The target is a BON domain-containing protein from a Planctomycetales bacterium.

Target sequence: MMTAEPTKPARHSPADIAASILRDSSYQPIRALKCSFRDGVLTIEGRLPNFHMNQLALTAVQDIEGVARIDNKVDVAR

Starting antibody Fv, with its heavy chain (HC) and light chain (LC) each numbered sequentially: VH: QVQLVQSGAEVKKPGASVKVSCKASGYSFKKHIMHWVRQAPGQRLEWMGWISPYNGITRYSQKFQDRVTITRDTSTTTAYMELSSLRSEDTAVYYCALTDPHLPGGALAIWGQGTMVTVSS VL: DIVMTQSPDSLAVSLGERATINCKSSQSLLYDDIDENSLAWYQQKPGQPPNLLIYWASTRASGVPDRFSGSGSGTDFTLTISSLQAEDVAVYYCHQSYDDDFTFGGGTKVEIK

The predicted pose of the binder on its target:
């Protein structure tokens, strides 16, 4: 019998990959964003101070395998 | 090495439009927000707008929003800035510029060479 | 809009001496929760595009000599050239990216006295 999968999977779900990308961002408010993934949809949530920063976050996570659509639920508040 | 190469100088009459191109090389065009900034002779730099590589969404300066259109063609890695209803005050050097993924915020690390647009009768 | 005001408009400094350029914003550029200011400095020589010197108020961009330093927070910022060199003759601009209406200061021309 083959060995069981690791006791704790690596960060290989689309949400885990997105969170990892955002935590490496040079923008601290982007690092704090919440990621979730269901049915091909990656959801990004949180608060950012301007629209430019929101677009930087979306750009950073746009090419994740398995993601059919990004649902941008970020609240942009100055 | 990332380079931005802009189209050549333009001379236009008042009321006309101008479309300046900016071709990116050396970077993935899809990874950087592109800005447009102008500078009239002897004047300060003036931000005009940006285009997102993610979905092509644009944001324009309130000063220019009714006259400027920023577009892109991902197949040629080229962005365009079109300014309509030109006036003599629009005489300026027009720059495209990119943020760098290693620099925080909206700091503009990579600049095109500039395109002189002259509006005269 | 956030108004960016630079002073002086021009500055003449002897080679090897310190040049100090001030920039004031009409509202705070500080993101309190991360203690960072969305303020950049650029150098522009005649006939050339701007070159980024400083971002986040105090961090030198790659390849920028260490005689250039940025300081300040909130609404008051300073660019210092600790020992002016001949190649530092240029116009210097501050730039805010705090809101979505990115504005520049009026510029400070630095010349050799």
């Amino acid at each position: 019998m083959m060995t069981a999968e690791p006791t704790k999977p690596a960060r290989h779900s689309p949400a885990d990959i997105a969170a990892s990308i955002l935590r490496d961002s040079s923008y601290q408010p982007i690092r704090a964003l919440k990621c979730s993934f269901r049915d091909g949809v990656l959801t990004i949530e949180g608060r950012l101070p301007n629209f430019h920063m929101n677009q930087l976050a979306l750009t950073a996570v746009q090419d994740i395998e398995g993601v059919a659509r990004i649902d941008n639920k970020v609240d942009v508040a100055r | 090495q990332v380079q931005l190469v802009q189209s050549g100088a333009e001379v236009k009459k008042p009321g006309a439009s101008v479309k300046v191109s900016c071709k990116a090389s050396g970077y993935s065009f899809k990874k950087h927000i592109m800005h447009w900034v102008r500078q009239a002779p002897g004047q300060r730099l003036e931000w005009m707008g940006w285009i997102s590589p993610y979905n092509g969404i644009t944001r324009y300066s309130q000063k220019f929003q009714d006259r400027v259109t920023i577009t892109r063609d991902t197949s040629t890695t080229t962005a365009y800035m079109e300014l309509s209803s030109l006036r003599s005050e629009d005489t300026a050097v027009y720059y495209c510029a990119l943020t760098d993924p290693h620099l925080p915020g909206g700091a503009l690390a990579i600049w095109g060479q500039g395109t002189m647009v002259t509006v005269s009768s | 809009d956030i108004v960016m005001t630079q002073s002086p408009d021009s500055l003449a400094v002897s080679l090897g001496e310190r040049a100090t350029i001030n920039c004031k914003s009409s509202q705070s550029l500080l993101y309190d929760d991360i203690d960072e200011n969305s303020l950049a400095w650029y150098q522009q020589k005649p006939g050339q595009p701007p070159n980024l010197l400083i971002y986040w108020a105090s961090t030198r961009a790659s390849g920028v000599p260490d005689r250039f330093s940025g300081s300040g927070s909130g609404t008051d910022f300073t660019l210092t050239i600790s020992s002016l060199q001949a190649e530092d003759v240029a116009v210097y601009y501050c730039h805010q990216s705090y809101d979505d209406d990115f504005t520049f200061g009026g510029g400070t021309k630095v010349e050799i006295k």

All structures and binding outcomes here are computed estimates, and none has been measured.

## Round 1: HC 52 and 103

What does HC p.Ser52Tyr + p.Leu103Pro do to the starting design?

Predicted binding is far weaker, so the starting design remains the template, the best design so far. HC Ser52, in CDR-H2, hydrogen-bonds to and packs against target Gln55, while HC Leu103, in CDR-H3, has no consistent contact. The variant cannot be placed reliably on the target. A tyrosine ring might crowd the surface near that glutamine, or proline might distort CDR-H3, but the two effects cannot be separated.

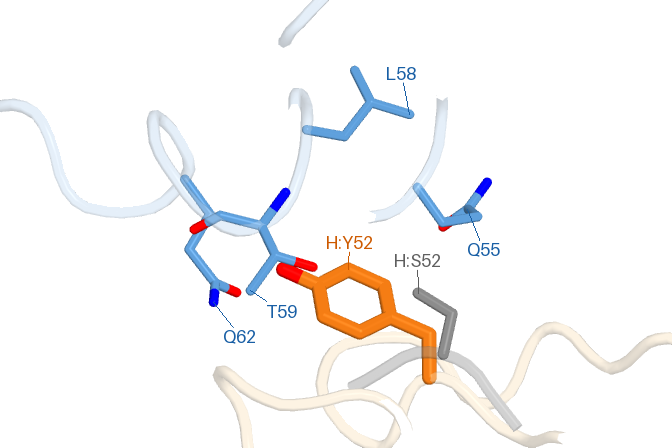
HC p.Ser52Tyr is laid onto the earlier pose near target Gln55 and Thr59, with the old side chain gray, the new one orange and the target's residues blue. Here and below, any dashes link polar atoms that lie close in one sampled model; some don't hold up in repeat predictions, and the text doesn't count them.

## Round 2: LC 31 and 34

How does CDR-L1 respond to LC p.Tyr31Gln + p.Ile34Thr?

The pair is predicted to be damaging and is dropped. LC Tyr31 lies against target Pro49 and Met53, whereas glutamine meets target Tyr27 instead and hydrogen-bonds to it. LC Thr34 keeps the isoleucine's contacts with target Gln28 and Pro29. Both mutations reduce nonpolar surface beside a target proline, which may outweigh the new bond, though neither is tested alone.

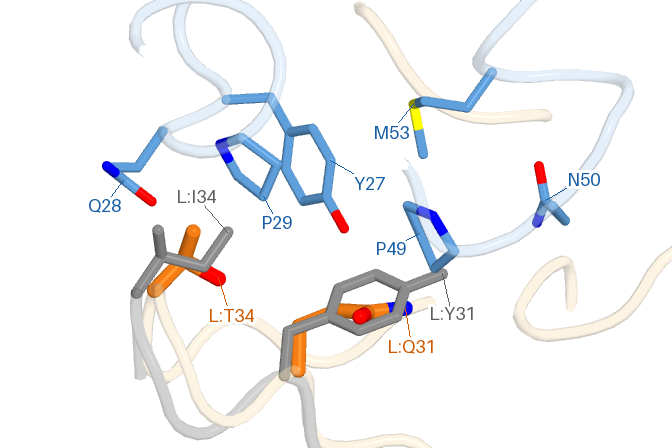
LC p.Tyr31Gln + p.Ile34Thr is shown with target Tyr27, Gln28, Pro29, Pro49 and Met53.

## Round 3: HC 104

What follows from HC p.Pro104Val in CDR-H3?

Predicted binding is about the same, and the template stays. The proline rests on target Ser26 and Tyr27. Valine keeps only the tyrosine contact, while HC Thr99 gains packing against target His52. A compact nonpolar side chain appears sufficient here, even without proline's rigid ring.

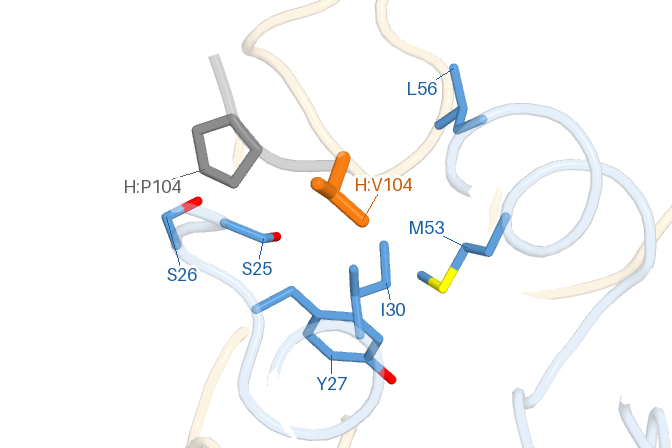
HC p.Pro104Val is shown with target Ser25, Ser26 and Tyr27.

## Round 4: LC 98

How does LC p.Tyr98Leu fare in CDR-L3?

Predicted binding is stronger, and this variant becomes the template. LC Tyr98 contributes a backbone hydrogen bond to target Asn50. Leucine retains it and adds packing against target Pro49 and Arg78, so the smaller, branched side chain seems to fit this surface better than the ring. LC Tyr31 also gains contacts with target Pro29 and Arg47, including a hydrogen bond to the arginine, although HC Pro104 loses target Tyr27.

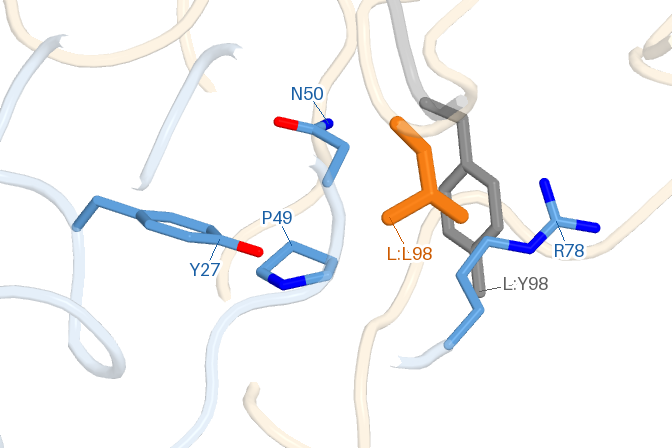
LC p.Tyr98Leu is shown with target Pro49, Asn50 and Arg78.

## Round 5: HC 99 and LC 31

What comes of HC p.Thr99Val + LC p.Tyr31Leu?

The combination is predicted to be severely damaging and is discarded. In the template, LC Tyr31 packs against target Pro29, Arg47, Leu48, Pro49 and Arg78, and hydrogen-bonds to Arg47 and the Ala77 backbone. Leucine, with no ring or hydroxyl, touches only target Tyr27 and Pro49. HC Val99 packs on target His52, which threonine only grazes, and HC Ser52 loses target Gln55. Losing the tyrosine's network is a plausible cause, consistent with round 2, but the valine may share responsibility.

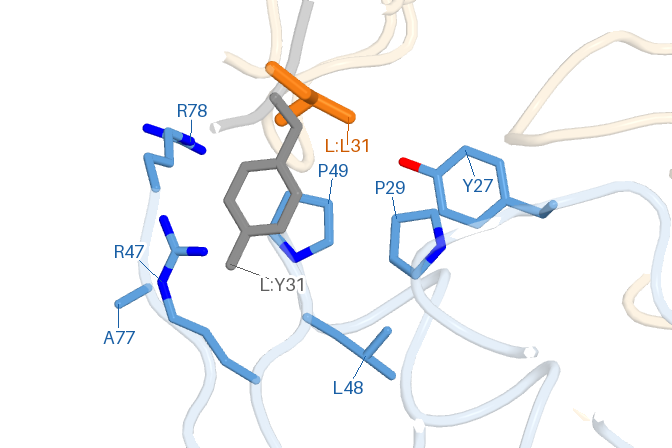
LC p.Tyr31Leu is shown with target Tyr27, Pro29, Arg47, Pro49, Ala77 and Arg78.

## Round 6: LC 100

What is the effect of LC p.Asp100Ala in CDR-L3?

Predicted binding becomes much weaker, so the aspartate stays. It packs against target Asn50 and Phe51 and hydrogen-bonds to the backbone of Phe51 and His52, at the start of a helix. Carboxylates suit the exposed backbone NH groups at such helix ends, and alanine cannot supply that pairing. No dependable pose emerges for the variant, suggesting that this aspartate anchors the complex.

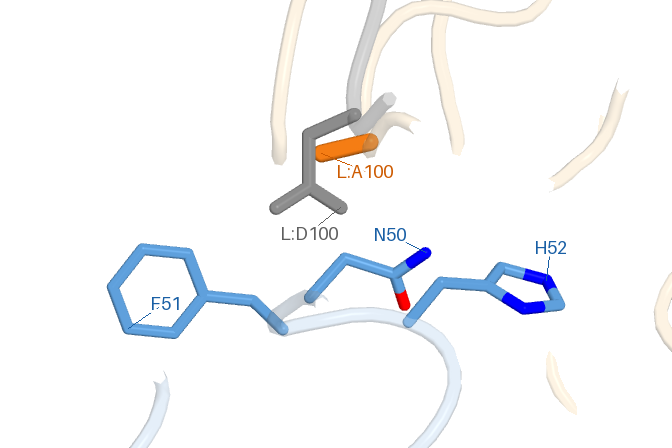
LC p.Asp100Ala is laid onto the earlier pose beside target Asn50, Phe51 and His52.

## Round 7: HC 52

Does HC p.Ser52Ala change the picture?

The mutation is predicted to be tolerated, with no real gain, and the template keeps serine. Alanine still packs against target Gln55 but cannot form the hydroxyl's hydrogen bond to it. That bond therefore seems to contribute little.

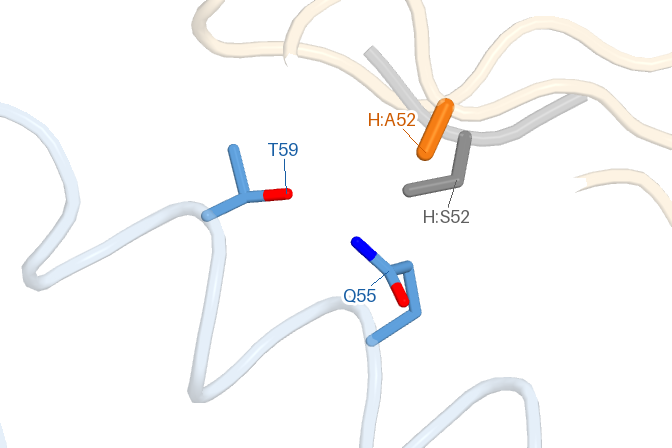
HC p.Ser52Ala is shown with target Gln55 and Thr59.

## Round 8: HC 52 again

What about HC p.Ser52Leu?

Predicted binding is essentially unchanged, and serine again stays. Leucine packs on target Gln55 without the hydrogen bond, and the pose shifts. HC Lys30 loses its backbone bond to target Gln62 and HC Lys31 its salt bridge to target Asp63, while HC Tyr54 gains target Thr59 and HC Ile57 gains target Phe51. The interface apparently absorbs the bulk by trading contacts, so size alone is an uncertain explanation for round 1.

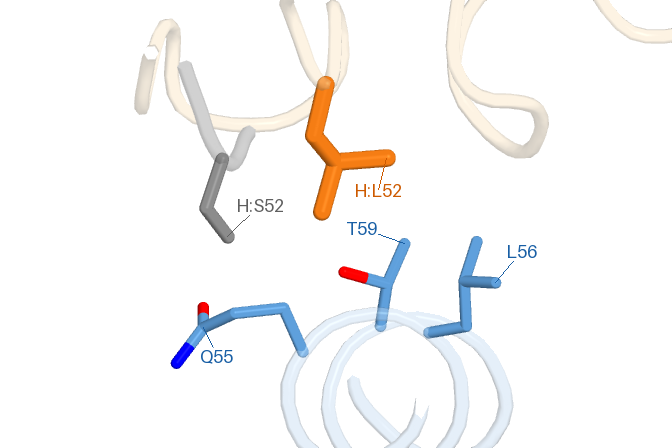
HC p.Ser52Leu is shown with target Gln55, Leu56 and Thr59.

## Round 9: HC 55 and LC 34

Where does HC p.Asn55Asp + LC p.Ile34Tyr lead?

The pair is predicted to be advantageous, and both mutations enter the template. HC 55, in CDR-H2, only brushes target Gln55 before and after. LC Tyr34 packs on target Gln28 and Pro29, just as isoleucine does. Aromatic rings often sit well against proline, but these unchanged contacts do not explain the gain, and neither mutation can be credited alone.

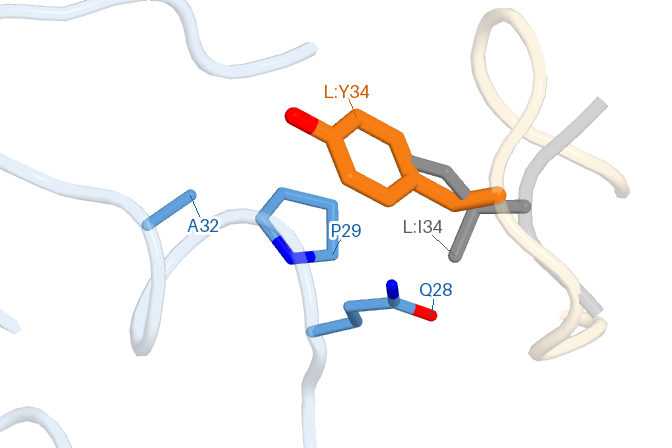
LC p.Ile34Tyr is shown with target Gln28, Pro29 and Ala32.

## Round 10: HC 100

What happens with HC p.Asp100Gly in CDR-H3?

The result is stronger predicted binding, and glycine is carried forward. Unlike the aspartate at LC 100, this one has no steady partner on the target. Glycine itself only skims target Tyr27 and Leu56, but new hydrogen bonds appear elsewhere: HC Thr99 to target His52, the HC Pro101 backbone to target Ser25, and HC Asp55 to target Gln55. The HC Lys31 salt bridge and some CDR-H2 packing are lost. Removing an unpartnered charge near nonpolar residues, while freeing the backbone, may let the loop settle more closely.

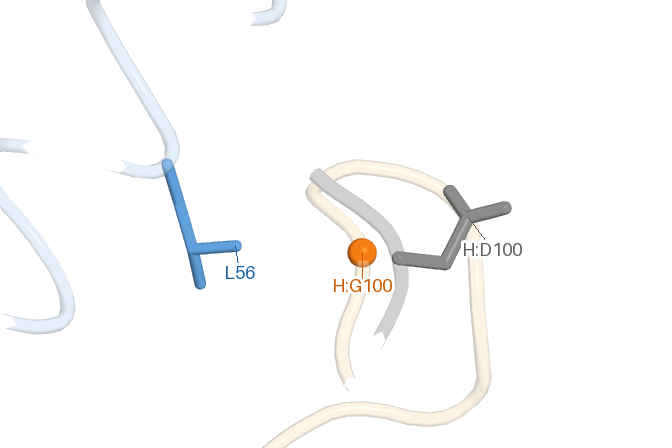
HC p.Asp100Gly is shown with target Leu56.

## Round 11: LC 34

How does LC p.Tyr34His compare with the template?

Predicted binding holds level, and tyrosine is retained. By now LC Tyr34 covers target Gln28, Pro29 and Ala32. Histidine keeps the first two and adds a hydrogen bond to Gln28, but no longer reaches the alanine, and HC Trp50 loses target Phe51. The polar gain may offset the lost packing.

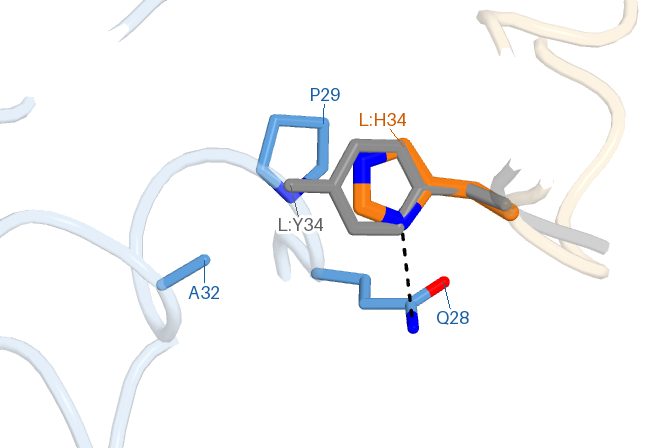
LC p.Tyr34His is shown with target Gln28, Pro29 and Ala32.

## Round 12: HC 55

What does HC p.Asp55His bring?

Predicted binding is weaker, and the mutation is set aside. The aspartate hydrogen-bonds to target Gln55, whereas histidine makes only a glancing contact with target Gln62. The bonds from HC Thr99 to target His52 and from HC Pro101 to target Ser25 also disappear, despite a few new contacts elsewhere. The bulkier ring may be poorly shaped to meet target Gln55, with effects that spread to CDR-H3.

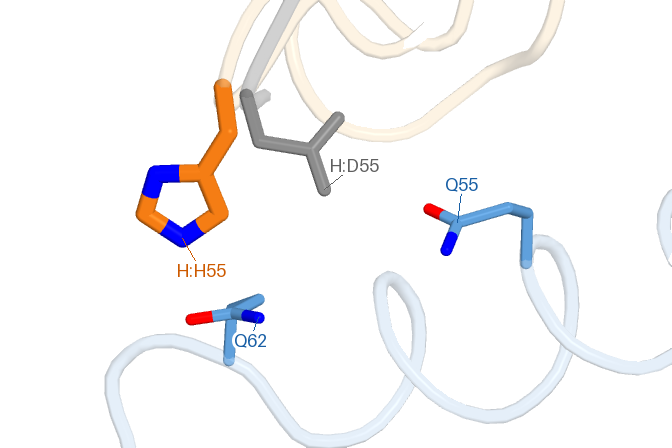
HC p.Asp55His is shown with target Gln55 and Gln62.

## Round 13: HC 55 and 59

How does CDR-H2 take HC p.Asp55Asn + p.Arg59Lys?

The pair is predicted to be tolerated but offers no advantage, so the template stands. Asparagine preserves the hydrogen bond to target Gln55, suggesting that a short polar side chain matters more than negative charge. Lysine, lacking arginine's flat guanidinium group, loses the packing against target Phe51. That contact looks dispensable, unless the two mutations compensate for each other.

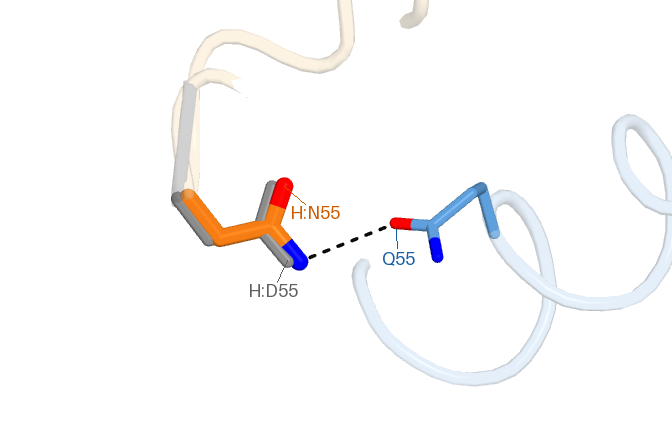
HC p.Asp55Asn is shown with target Gln55.

## Round 14: LC 97

Does LC p.Ser97Thr make a difference in CDR-L3?

Predicted binding hardly moves, and serine is kept. Both residues hydrogen-bond to target Asn50 through their backbone, which probably explains why the extra methyl group matters so little.

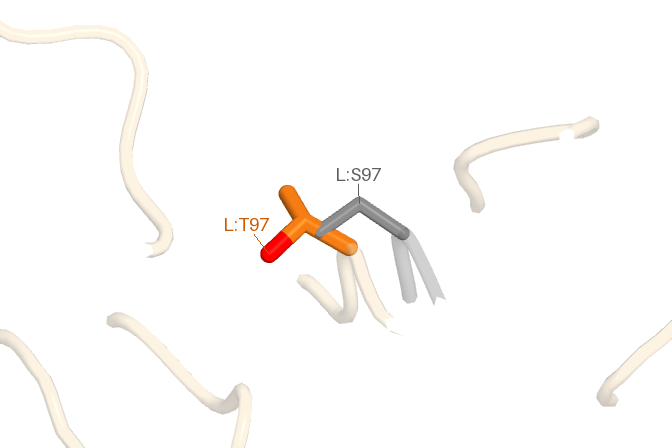
LC p.Ser97Thr is shown, with no target residue near enough to be drawn.

## Round 15: HC 54

What results from HC p.Tyr54Asn in CDR-H2?

The prediction is for similar binding, and the template keeps tyrosine. Its ring now packs only against target Gln62. Asparagine maintains that contact and adds a hydrogen bond, so an amide appears to suit this polar partner about as well as a ring.

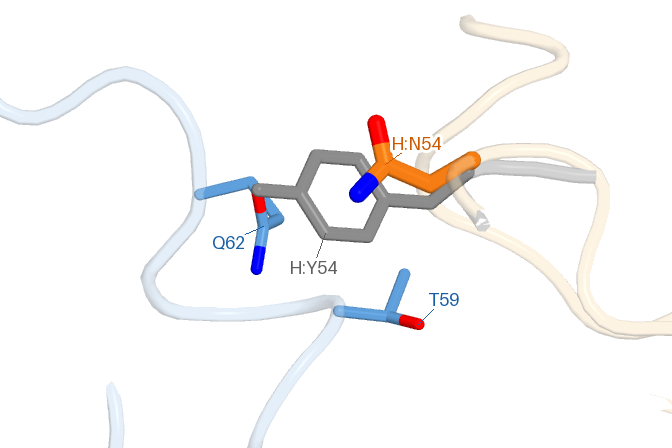
HC p.Tyr54Asn is shown with target Thr59 and Gln62.

## The resulting design

The best design overall comes from round 10 and carries HC p.Asn55Asp + p.Asp100Gly and LC p.Ile34Tyr + p.Tyr98Leu. Its predicted binding is far stronger than that of the starting design, and its interface is modelled with confidence.

Final sequence: VH: QVQLVQSGAEVKKPGASVKVSCKASGYSFKKHIMHWVRQAPGQRLEWMGWISPYDGITRYSQKFQDRVTITRDTSTTTAYMELSSLRSEDTAVYYCALTGPHLPGGALAIWGQGTMVTVSS VL: DIVMTQSPDSLAVSLGERATINCKSSQSLLYDDYDENSLAWYQQKPGQPPNLLIYWASTRASGVPDRFSGSGSGTDFTLTISSLQAEDVAVYYCHQSLDDDFTFGGGTKVEIK

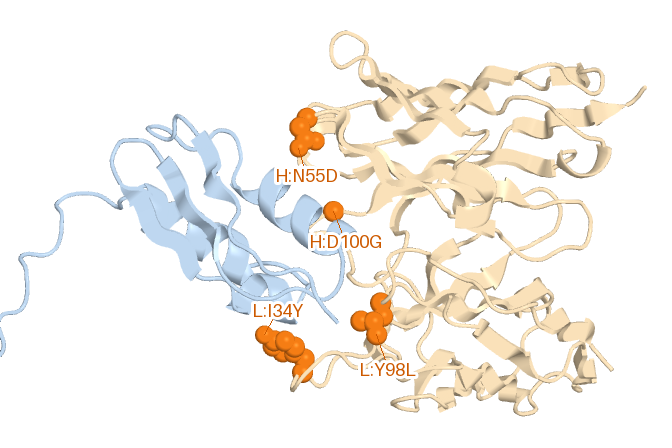
The whole final complex is shown with the target pale blue, the binder pale orange and the side chains that differ from the start as orange spheres.

## What this target wants

The predictions favor a light chain that grips the target around Pro49 to His52. LC Asp100 offers a carboxylate to the helix backbone, LC Leu98 gives branched packing against target Pro49 and Arg78, and LC Tyr31 combines a broad ring with hydrogen bonding. At LC 34, tyrosine or histidine serves over target Gln28 and Pro29.

On the heavy chain, they favor glycine over aspartate at HC 100, with CDR-H3 bonding to target Ser25 to Tyr27 largely through its backbone, and a short polar side chain at HC 55 facing target Gln55. HC Ile33, HC His35, HC Trp50 and LC Phe102 surround target His52, though none is varied here. HC 52, 54, 59 and 104 and LC 97 allow some substitution.

The predictions argue most clearly against alanine at LC 100, and also against histidine at HC 55. Replacing LC Tyr31, or combining HC Tyr52 with HC Pro103, looks risky too, although that evidence comes only from paired mutations.